On bacterial holo-[acyl-carrier-protein] synthase, the binder covered a surface built from helices and a short strand, where aromatic and aliphatic side chains lay among charged ones. The binder was a 69-residue miniprotein that met this surface mainly with its second and third helices. Every structure and outcome here was computed, and none was measured.

Target sequence: MVGIDIVDISRIGDVVKKYGDKFLSRVFTQQELEYAGKKRRMYESLAGRFAAKEAFIKAYGKRVGWREIEIIQRGGKPSIQCRGRLYEDVSISHERAYAVAVVMIGKGE

Starting binder, the first baseline: ESRRERRRRVYRMLRRAARRFYRENGGDVSKRQILLYLLEELPRREDVDDEMMDFFFEVFEIIIALIMQ

The two are predicted to dock like this:
Amino acid sequence: MVGIDIVDISRIGDVVKKYGDKFLSRVFTQQELEYAGKKRRMYESLAGRFAAKEAFIKAYGKRVGWREIEIIQRGGKPSIQCRGRLYEDVSISHERAYAVAVVMIGKGE
Amino acid sequence: ESRRERRRRVYRMLRRAARRFYRENGGDVSKRQILLYLLEELPRREDVDDEMMDFFFEVFEIIIALIMQ
């Protein structure tokens, strides 16, 4: 199963500026927010993670909440933790105004 | 306008906006796309405080369930 999602980084920035934690806490885990807060391009990081959550949902094929899907960054490579399982077939890229993510979940996962 | 009346009016507005957005895009939209669309529309119609945001996210999940099955 393959999922893809693309998101406009400026839209994420605008929503964060308007709503702050009321938006952020409903989509992202605390660990994700702490990681993004350390980045010079925080909105780019948040947009990439939001795209990855949506790509995961498309590939997963079951109902799941955004905060149940946690992007974990290790050595520059993203992975997804969801419901006690680790998914490593994840890629996030950025180009100018957009962030894109691809997630692949193997059969039987 | 009472708090209950305001909440009912806002719920109907959000539901209508989400259905229209979903239909106009041929049903090819994600939960994230609907969320961002509604969060961009809400402040054009309402003052948004903490209480309104809590209400928004409560009804958002209801609306998603109705629209996306």
């Amino acid at each position: 199963m393959v999922g893809i999602d693309i998101v406009d980084i400026s839209r994420i920035g605008d929503v964060v500026k308007k709503y702050g934690d009321k938006f952020l806490s409903r989509v992202f885990t605390q660990q994700e927010l702490e990681y993004a807060g350390k980045k010079r391009r925080m909105y780019e990081s948040l947009a990439g993670r939001f795209a990855a959550k949506e790509a995961f949902i498309k590939a997963y094929g079951k109902r799941v909440g955004w905060r149940e899907i946690e992007i974990i960054q290790r050595g520059g490579k993203p992975s997804i933790q969801c419901r006690g399982r680790l998914y490593e077939d994840v890629s996030i890229s950025h180009e100018r105004a957009y962030a894109v993510a691809v997630v692949m979940i193997g059969k039987g996962e | 306008e009472s708090r209950r009346e305001r909440r009912r009016r806002v719920y109907r507005m959000l539901r209508r906006a989400a259905r229209r957005f979903y239909r106009e895009n041929g049903g090819d939209v994600s939960k994230r796309q609907i969320l961002l669309y509604l969060l961009e529309e809400l402040p054009r119609r309402e003052d948004v405080d903490d209480e309104m945001m809590d209400f928004f996210f409560e009804v958002f999940e209801i609306i998603i369930a109705l629209i996306m099955q």

## Variant 1: S30H, K31I, F57Y

The binder's loop residue S30 hydrogen-bonded to target E54, while K31 in helix 2 lay against target W66 and F57 in helix 3 against target R26. Mutating all three was predicted to destabilize the complex greatly. No reliable binding pose emerged, and the loss could not be assigned to any one mutation.

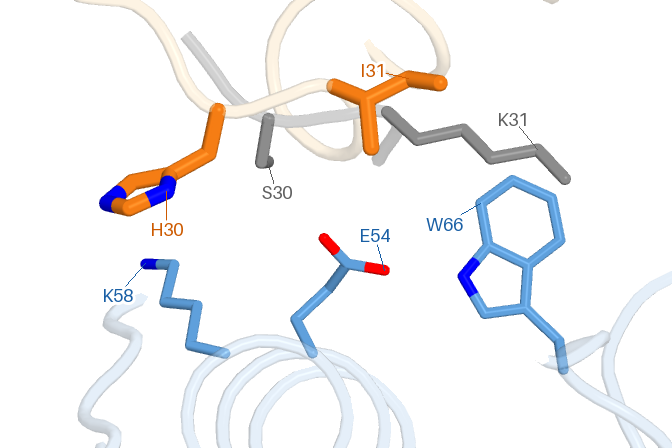
S30H and K31I, laid onto the earlier design's pose near target E54, K58 and W66, with old side chains gray, new ones orange and target residues blue. These views use one predicted model apiece and draw its polar contacts as dashes; the description keeps to bonds found in a majority of the models.

## Variant 2: S30L

Here only binder S30, the hydrogen-bond partner of target E54, changed. The calculation strongly disfavored leucine and again found no trustworthy pose. A small hydroxyl probably suited this charged spot better than a bulky hydrocarbon.

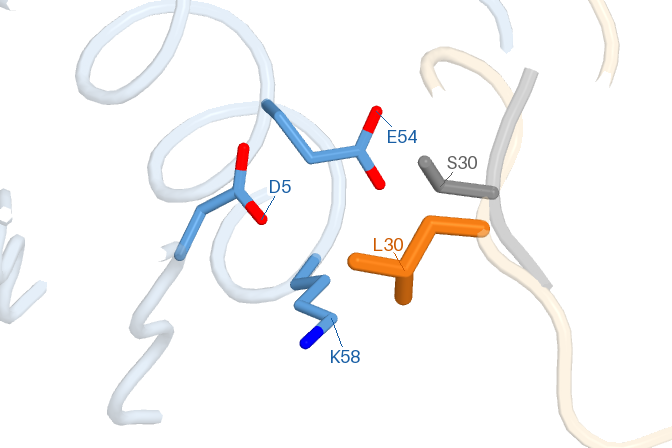
S30L beside target D5, E54 and K58.

## Variant 3: K31E

This mutation reversed the charge of binder K31, which rested on target W66. The variant was predicted to bind better and became the baseline. The glutamate still lay against W66, while target R26 swapped its salt bridge from binder D54 to binder E61. These contacts did not clearly explain the gain.

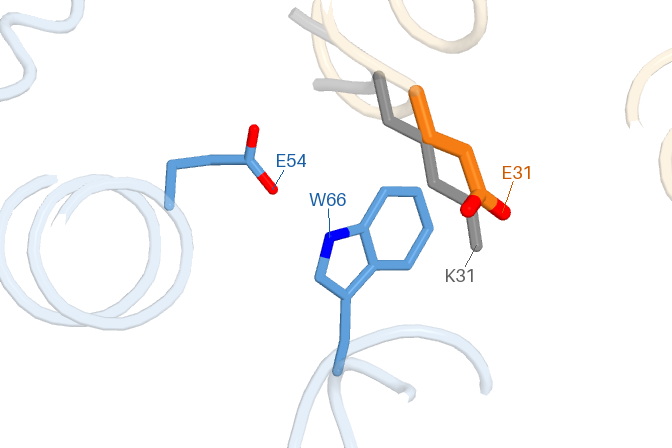
K31E with target E54 and W66.

## Variant 4: R32S, E40L, P43G

In the binder's second helix, R32 formed a salt bridge with target D5 and touched V7, F50 and E54, but also sat near the target's positively charged R11. Binder E40 paired with that same R11, and P43 touched target K18. Together, the mutations were predicted to stabilize the complex, and all three were carried forward.

The new S32 hydrogen-bonded to target D5 and E54, the latter through a backbone contact, and still touched F50. L40 lay across target R11, D14 and V15, and G43 made a backbone hydrogen bond to target Y19. Nearby, binder S30 switched from target E54 to D5, and Q33 bonded to the backbone of target I6. Relieved charge repulsion and extra nonpolar contact may both have helped, but no mutation was tested alone.

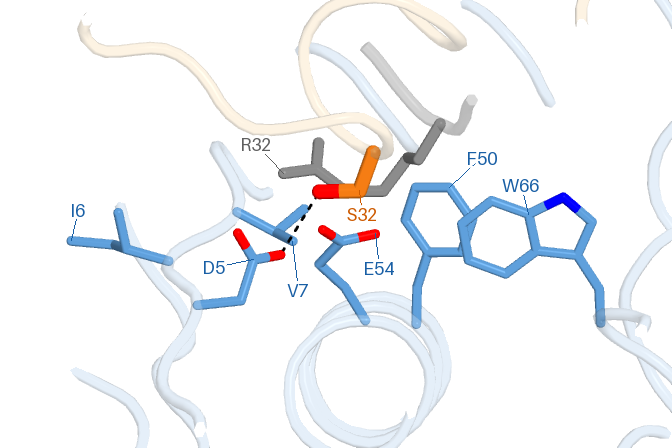
R32S among target D5, I6, V7, F50, E54 and W66.

## Variant 5: E31R

In the new baseline, binder E31 touched target W66 and paired with R63, while lying near the like-charged target E54. Arginine left predicted binding about the same, so E31 stayed. R31 formed a salt bridge with target E54 in place of the R63 and W66 contacts. With a partner of each charge within reach, the trade may have been even.

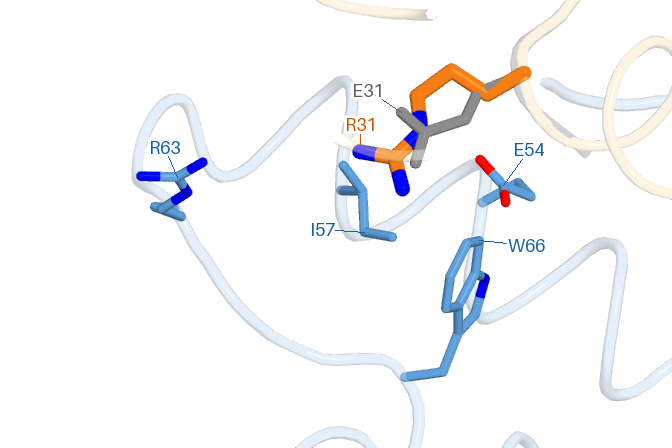
E31R with target E54, I57, R63 and W66.

## Variant 6: E31M, S32F, D49E

Binder E31 bridged to target R63, S32 hydrogen-bonded to target D5 and E54, and loop residue D49 only grazed target K22. The calculation disfavored the combination. M31 kept the W66 contact, F32 reached target V7, I12, F50 and E54, and E49 remained peripheral. However, the R63 salt bridge vanished, as did the hydrogen bonds from binder positions 30, 32 and 33. The added nonpolar contact apparently could not repay those losses.

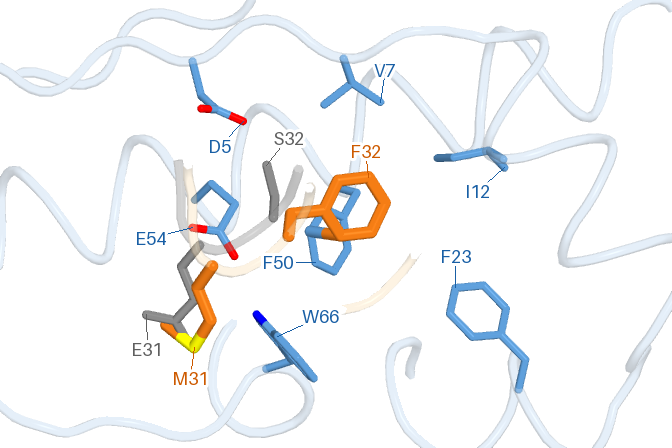
S32F and E31M among target D5, V7, I12, F23, F50, E54 and W66.

## Variant 7: S32T, L40I, D54E

These conservative mutations replaced binder S32, bonded to target D5; L40, lying on target R11, D14 and V15; and D54, again paired with target R26 in this baseline. The variant was predicted to bind far worse. T32 bonded to target E54 but lost D5, I40 lost D14, and the new glutamate hardly reached R26. Side-chain shape and length probably mattered even where the chemistry was preserved, though the individual effects were not separated.

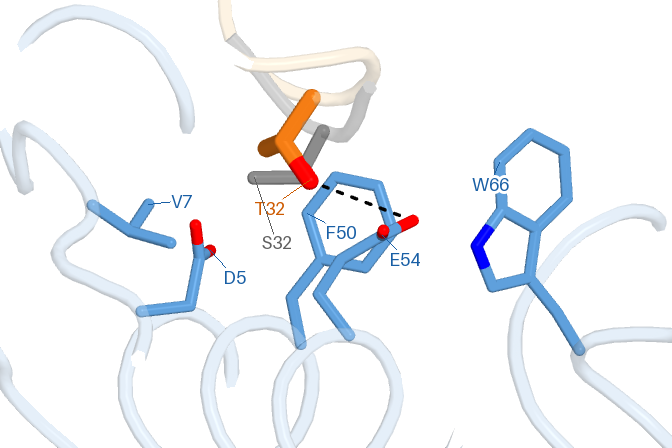
S32T near target D5, V7, F50, E54 and W66.

## Variant 8: D54G

Glycine removed the helix 3 side chain through which binder D54 formed a salt bridge with target R26. This was predicted to destabilize the complex. Binder D50 also lost its salt bridge to R26, and M53 its packing there. The aspartate may have held the arginine in place for its neighbors, and glycine may also have loosened the helix.

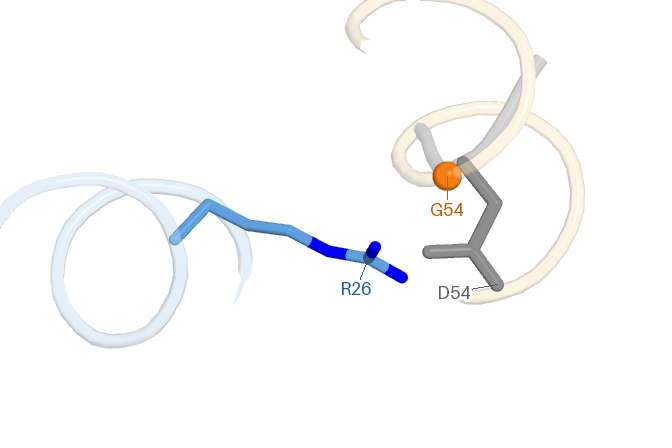
D54G beside target R26.

## Variant 9: A17E

Binder A17, in helix 1, had no consistent contact with the target. The calculation was essentially indifferent to glutamate, and the baseline stood. E17 made no lasting contact either, which probably explained the tolerance.

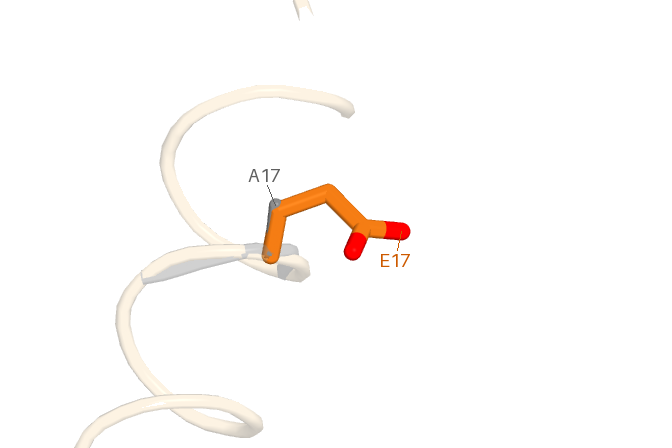
A17E, with no target residue close enough to draw.

## Variant 10: F57V

The ring of binder F57 rested on target R26 and V27. With valine, the design was predicted to bind much worse and had no dependable pose. The short, branched side chain presumably could not cover the same surface, and valine is also less suited to helices.

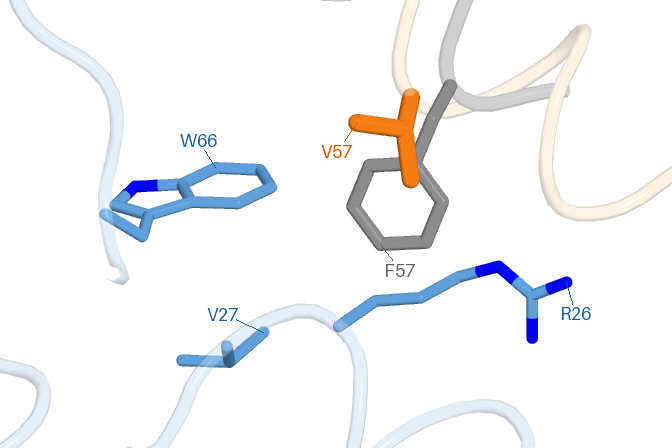
F57V with target R26, V27 and W66.

## Variant 11: L39Q, V48F, F57L

Binder L39 nestled against target V15, Y19 and F23, with a backbone hydrogen bond to Y19. Binder V48 also touched Y19, and F57 covered target R26 and V27. This set was strongly disfavored by the calculation, which could not place the binder with confidence. Putting a polar amide in a hydrophobic patch, crowding Y19 and losing the F57 ring were all plausible causes.

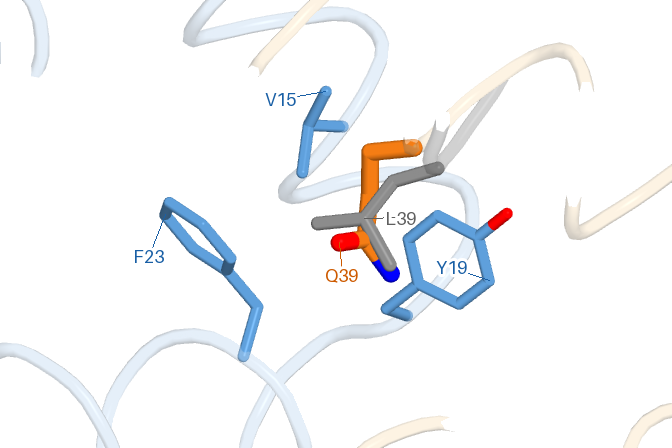
L39Q against target V15, Y19 and F23.

## Variant 12: L35A

Binder L35, in helix 2, contacted the target's aromatic F50 and W66. Trimming it to alanine had little predicted effect on binding, and leucine was retained. A35 only brushed F50, while binder S30 moved its hydrogen bond from target D5 to the I6 backbone. The rearrangement may have compensated, or the leucine may have contributed less than its contacts suggested.

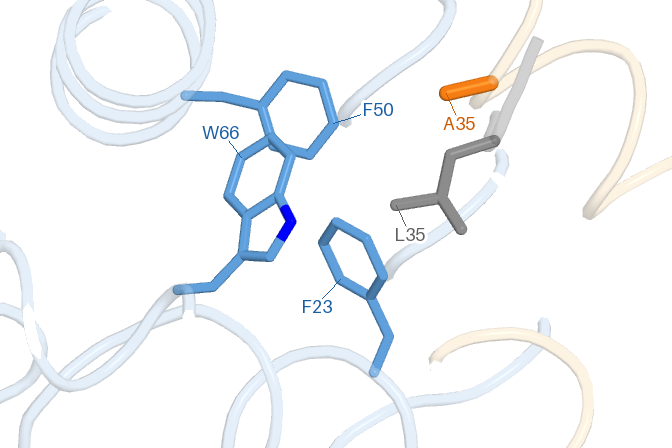
L35A near target F23, F50 and W66.

## Variant 13: L40V, L42G, E61R

Binder L40 covered target R11, D14 and V15, L42 skimmed target Y19, and E61 in helix 3 paired with target R63. A large destabilization was predicted for this trio. V40 scarcely reached V15, and G42 stayed marginal. R61 turned to target E54, I57 and W66, and neither binder position 31 nor 61 bridged to R63 any longer. Lost packing, lost charge pairing and a more flexible helix could each have contributed.

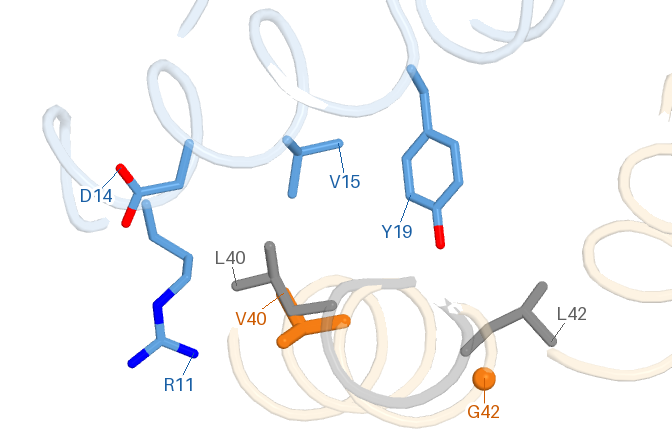
L40V and L42G with target R11, D14, V15 and Y19.

## Variant 14: R7H

Binder R7 sat in helix 1 without a steady partner on the target. Histidine was predicted to bind about equally well and was not adopted. It too made no regular contact, so the position probably had little influence on the interface.

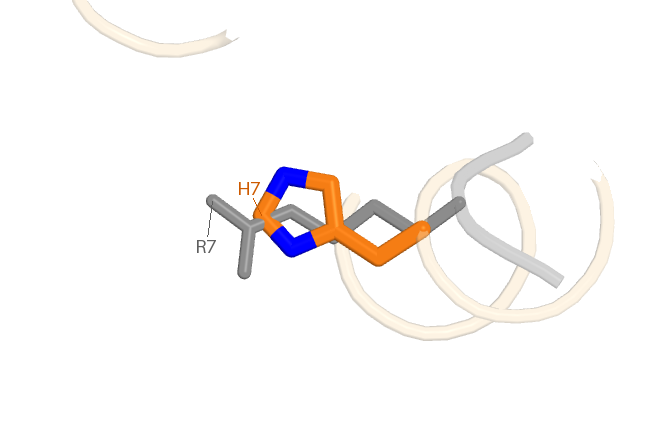
R7H, too far from the target for any of its residues to be drawn.

## Variant 15: D50E, D54N, E61L

All three of these helix 3 residues formed salt bridges, binder D50 and D54 with target R26 and E61 with target R63. The variant was predicted to bind worse. E50 kept its bridge and added contact with target K22, but N54 offered R26 only a neutral hydrogen bond, and L61 hardly met R63. Removing negative charge opposite the arginines was the likely cost.

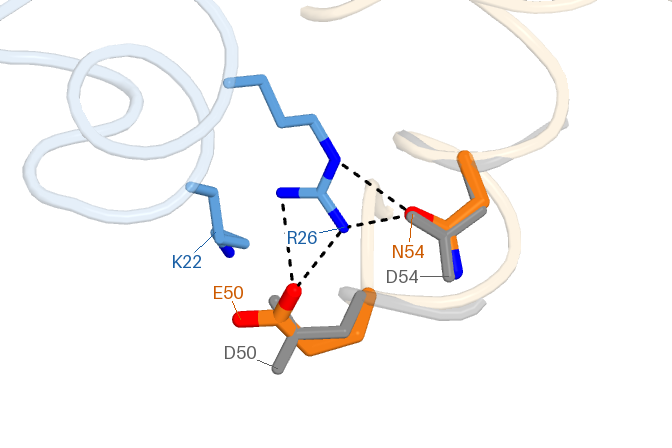
D50E and D54N with target K22 and R26.

## Variant 16: E61D

This mutation shortened binder E61, a salt-bridge partner of target R63. The calculation neither favored nor disfavored it appreciably, and E61 remained. Aspartate kept the bridge, suggesting that either length could reach this loop arginine.

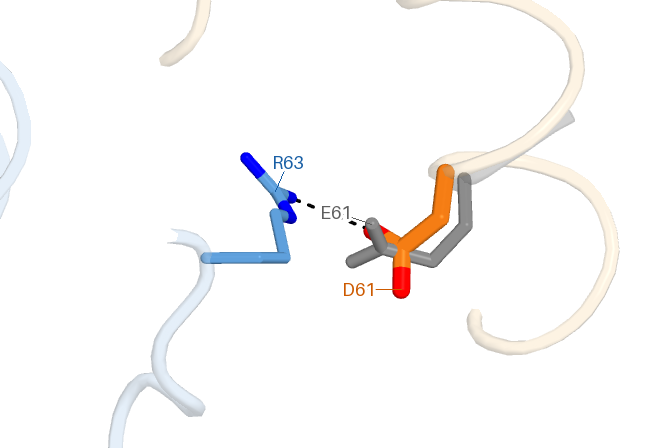
E61D beside target R63.

## What the target wanted

The best design was variant 4, carrying K31E, R32S, E40L and P43G. It was predicted to bind far better than the starting binder, with a confidently modelled interface.

Final binder: ESRRERRRRVYRMLRRAARRFYRENGGDVSESQILLYLLLELGRREDVDDEMMDFFFEVFEIIIALIMQ

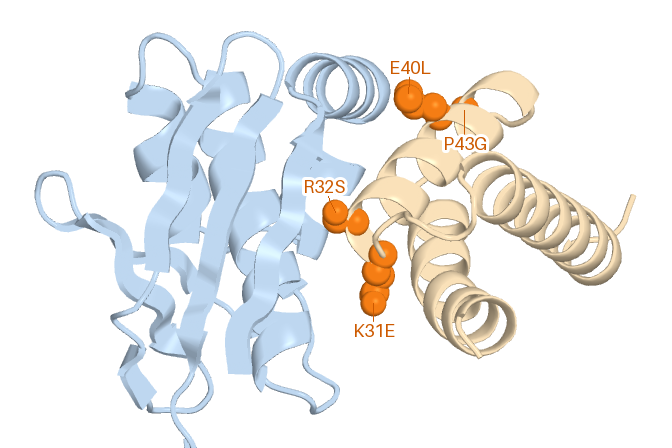
The final complex, with the target pale blue, the binder pale orange and the side chains that differ from the start as orange spheres.

The predictions favored small polar side chains at binder positions 30 and 32, facing target D5 and E54. In the preferred design, binder L36, L39 and L40 covered the patch around target I12, V15, Y19 and F23, with G43 bonded to Y19. Of these, L36 was never varied, and the evidence for positions 32, 39, 40 and 43 came only from combined mutations.

On helix 3, the calculation favored phenylalanine at position 57 over target R26 and V27, and aspartate at position 54 alongside D50 opposite R26. The best design also kept an acid at position 61 for target R63, where aspartate served about as well as glutamate. Binder positions 7, 17 and 35 tolerated the substitutions tried, and position 31 accepted arginine in place of glutamate.

The clearest changes to avoid were leucine at binder position 30, valine at 57 and glycine at 54, each disfavored on its own. Combinations that shortened or branched L40, or that broke the polar contacts with target D5 and R63, were also predicted to weaken binding.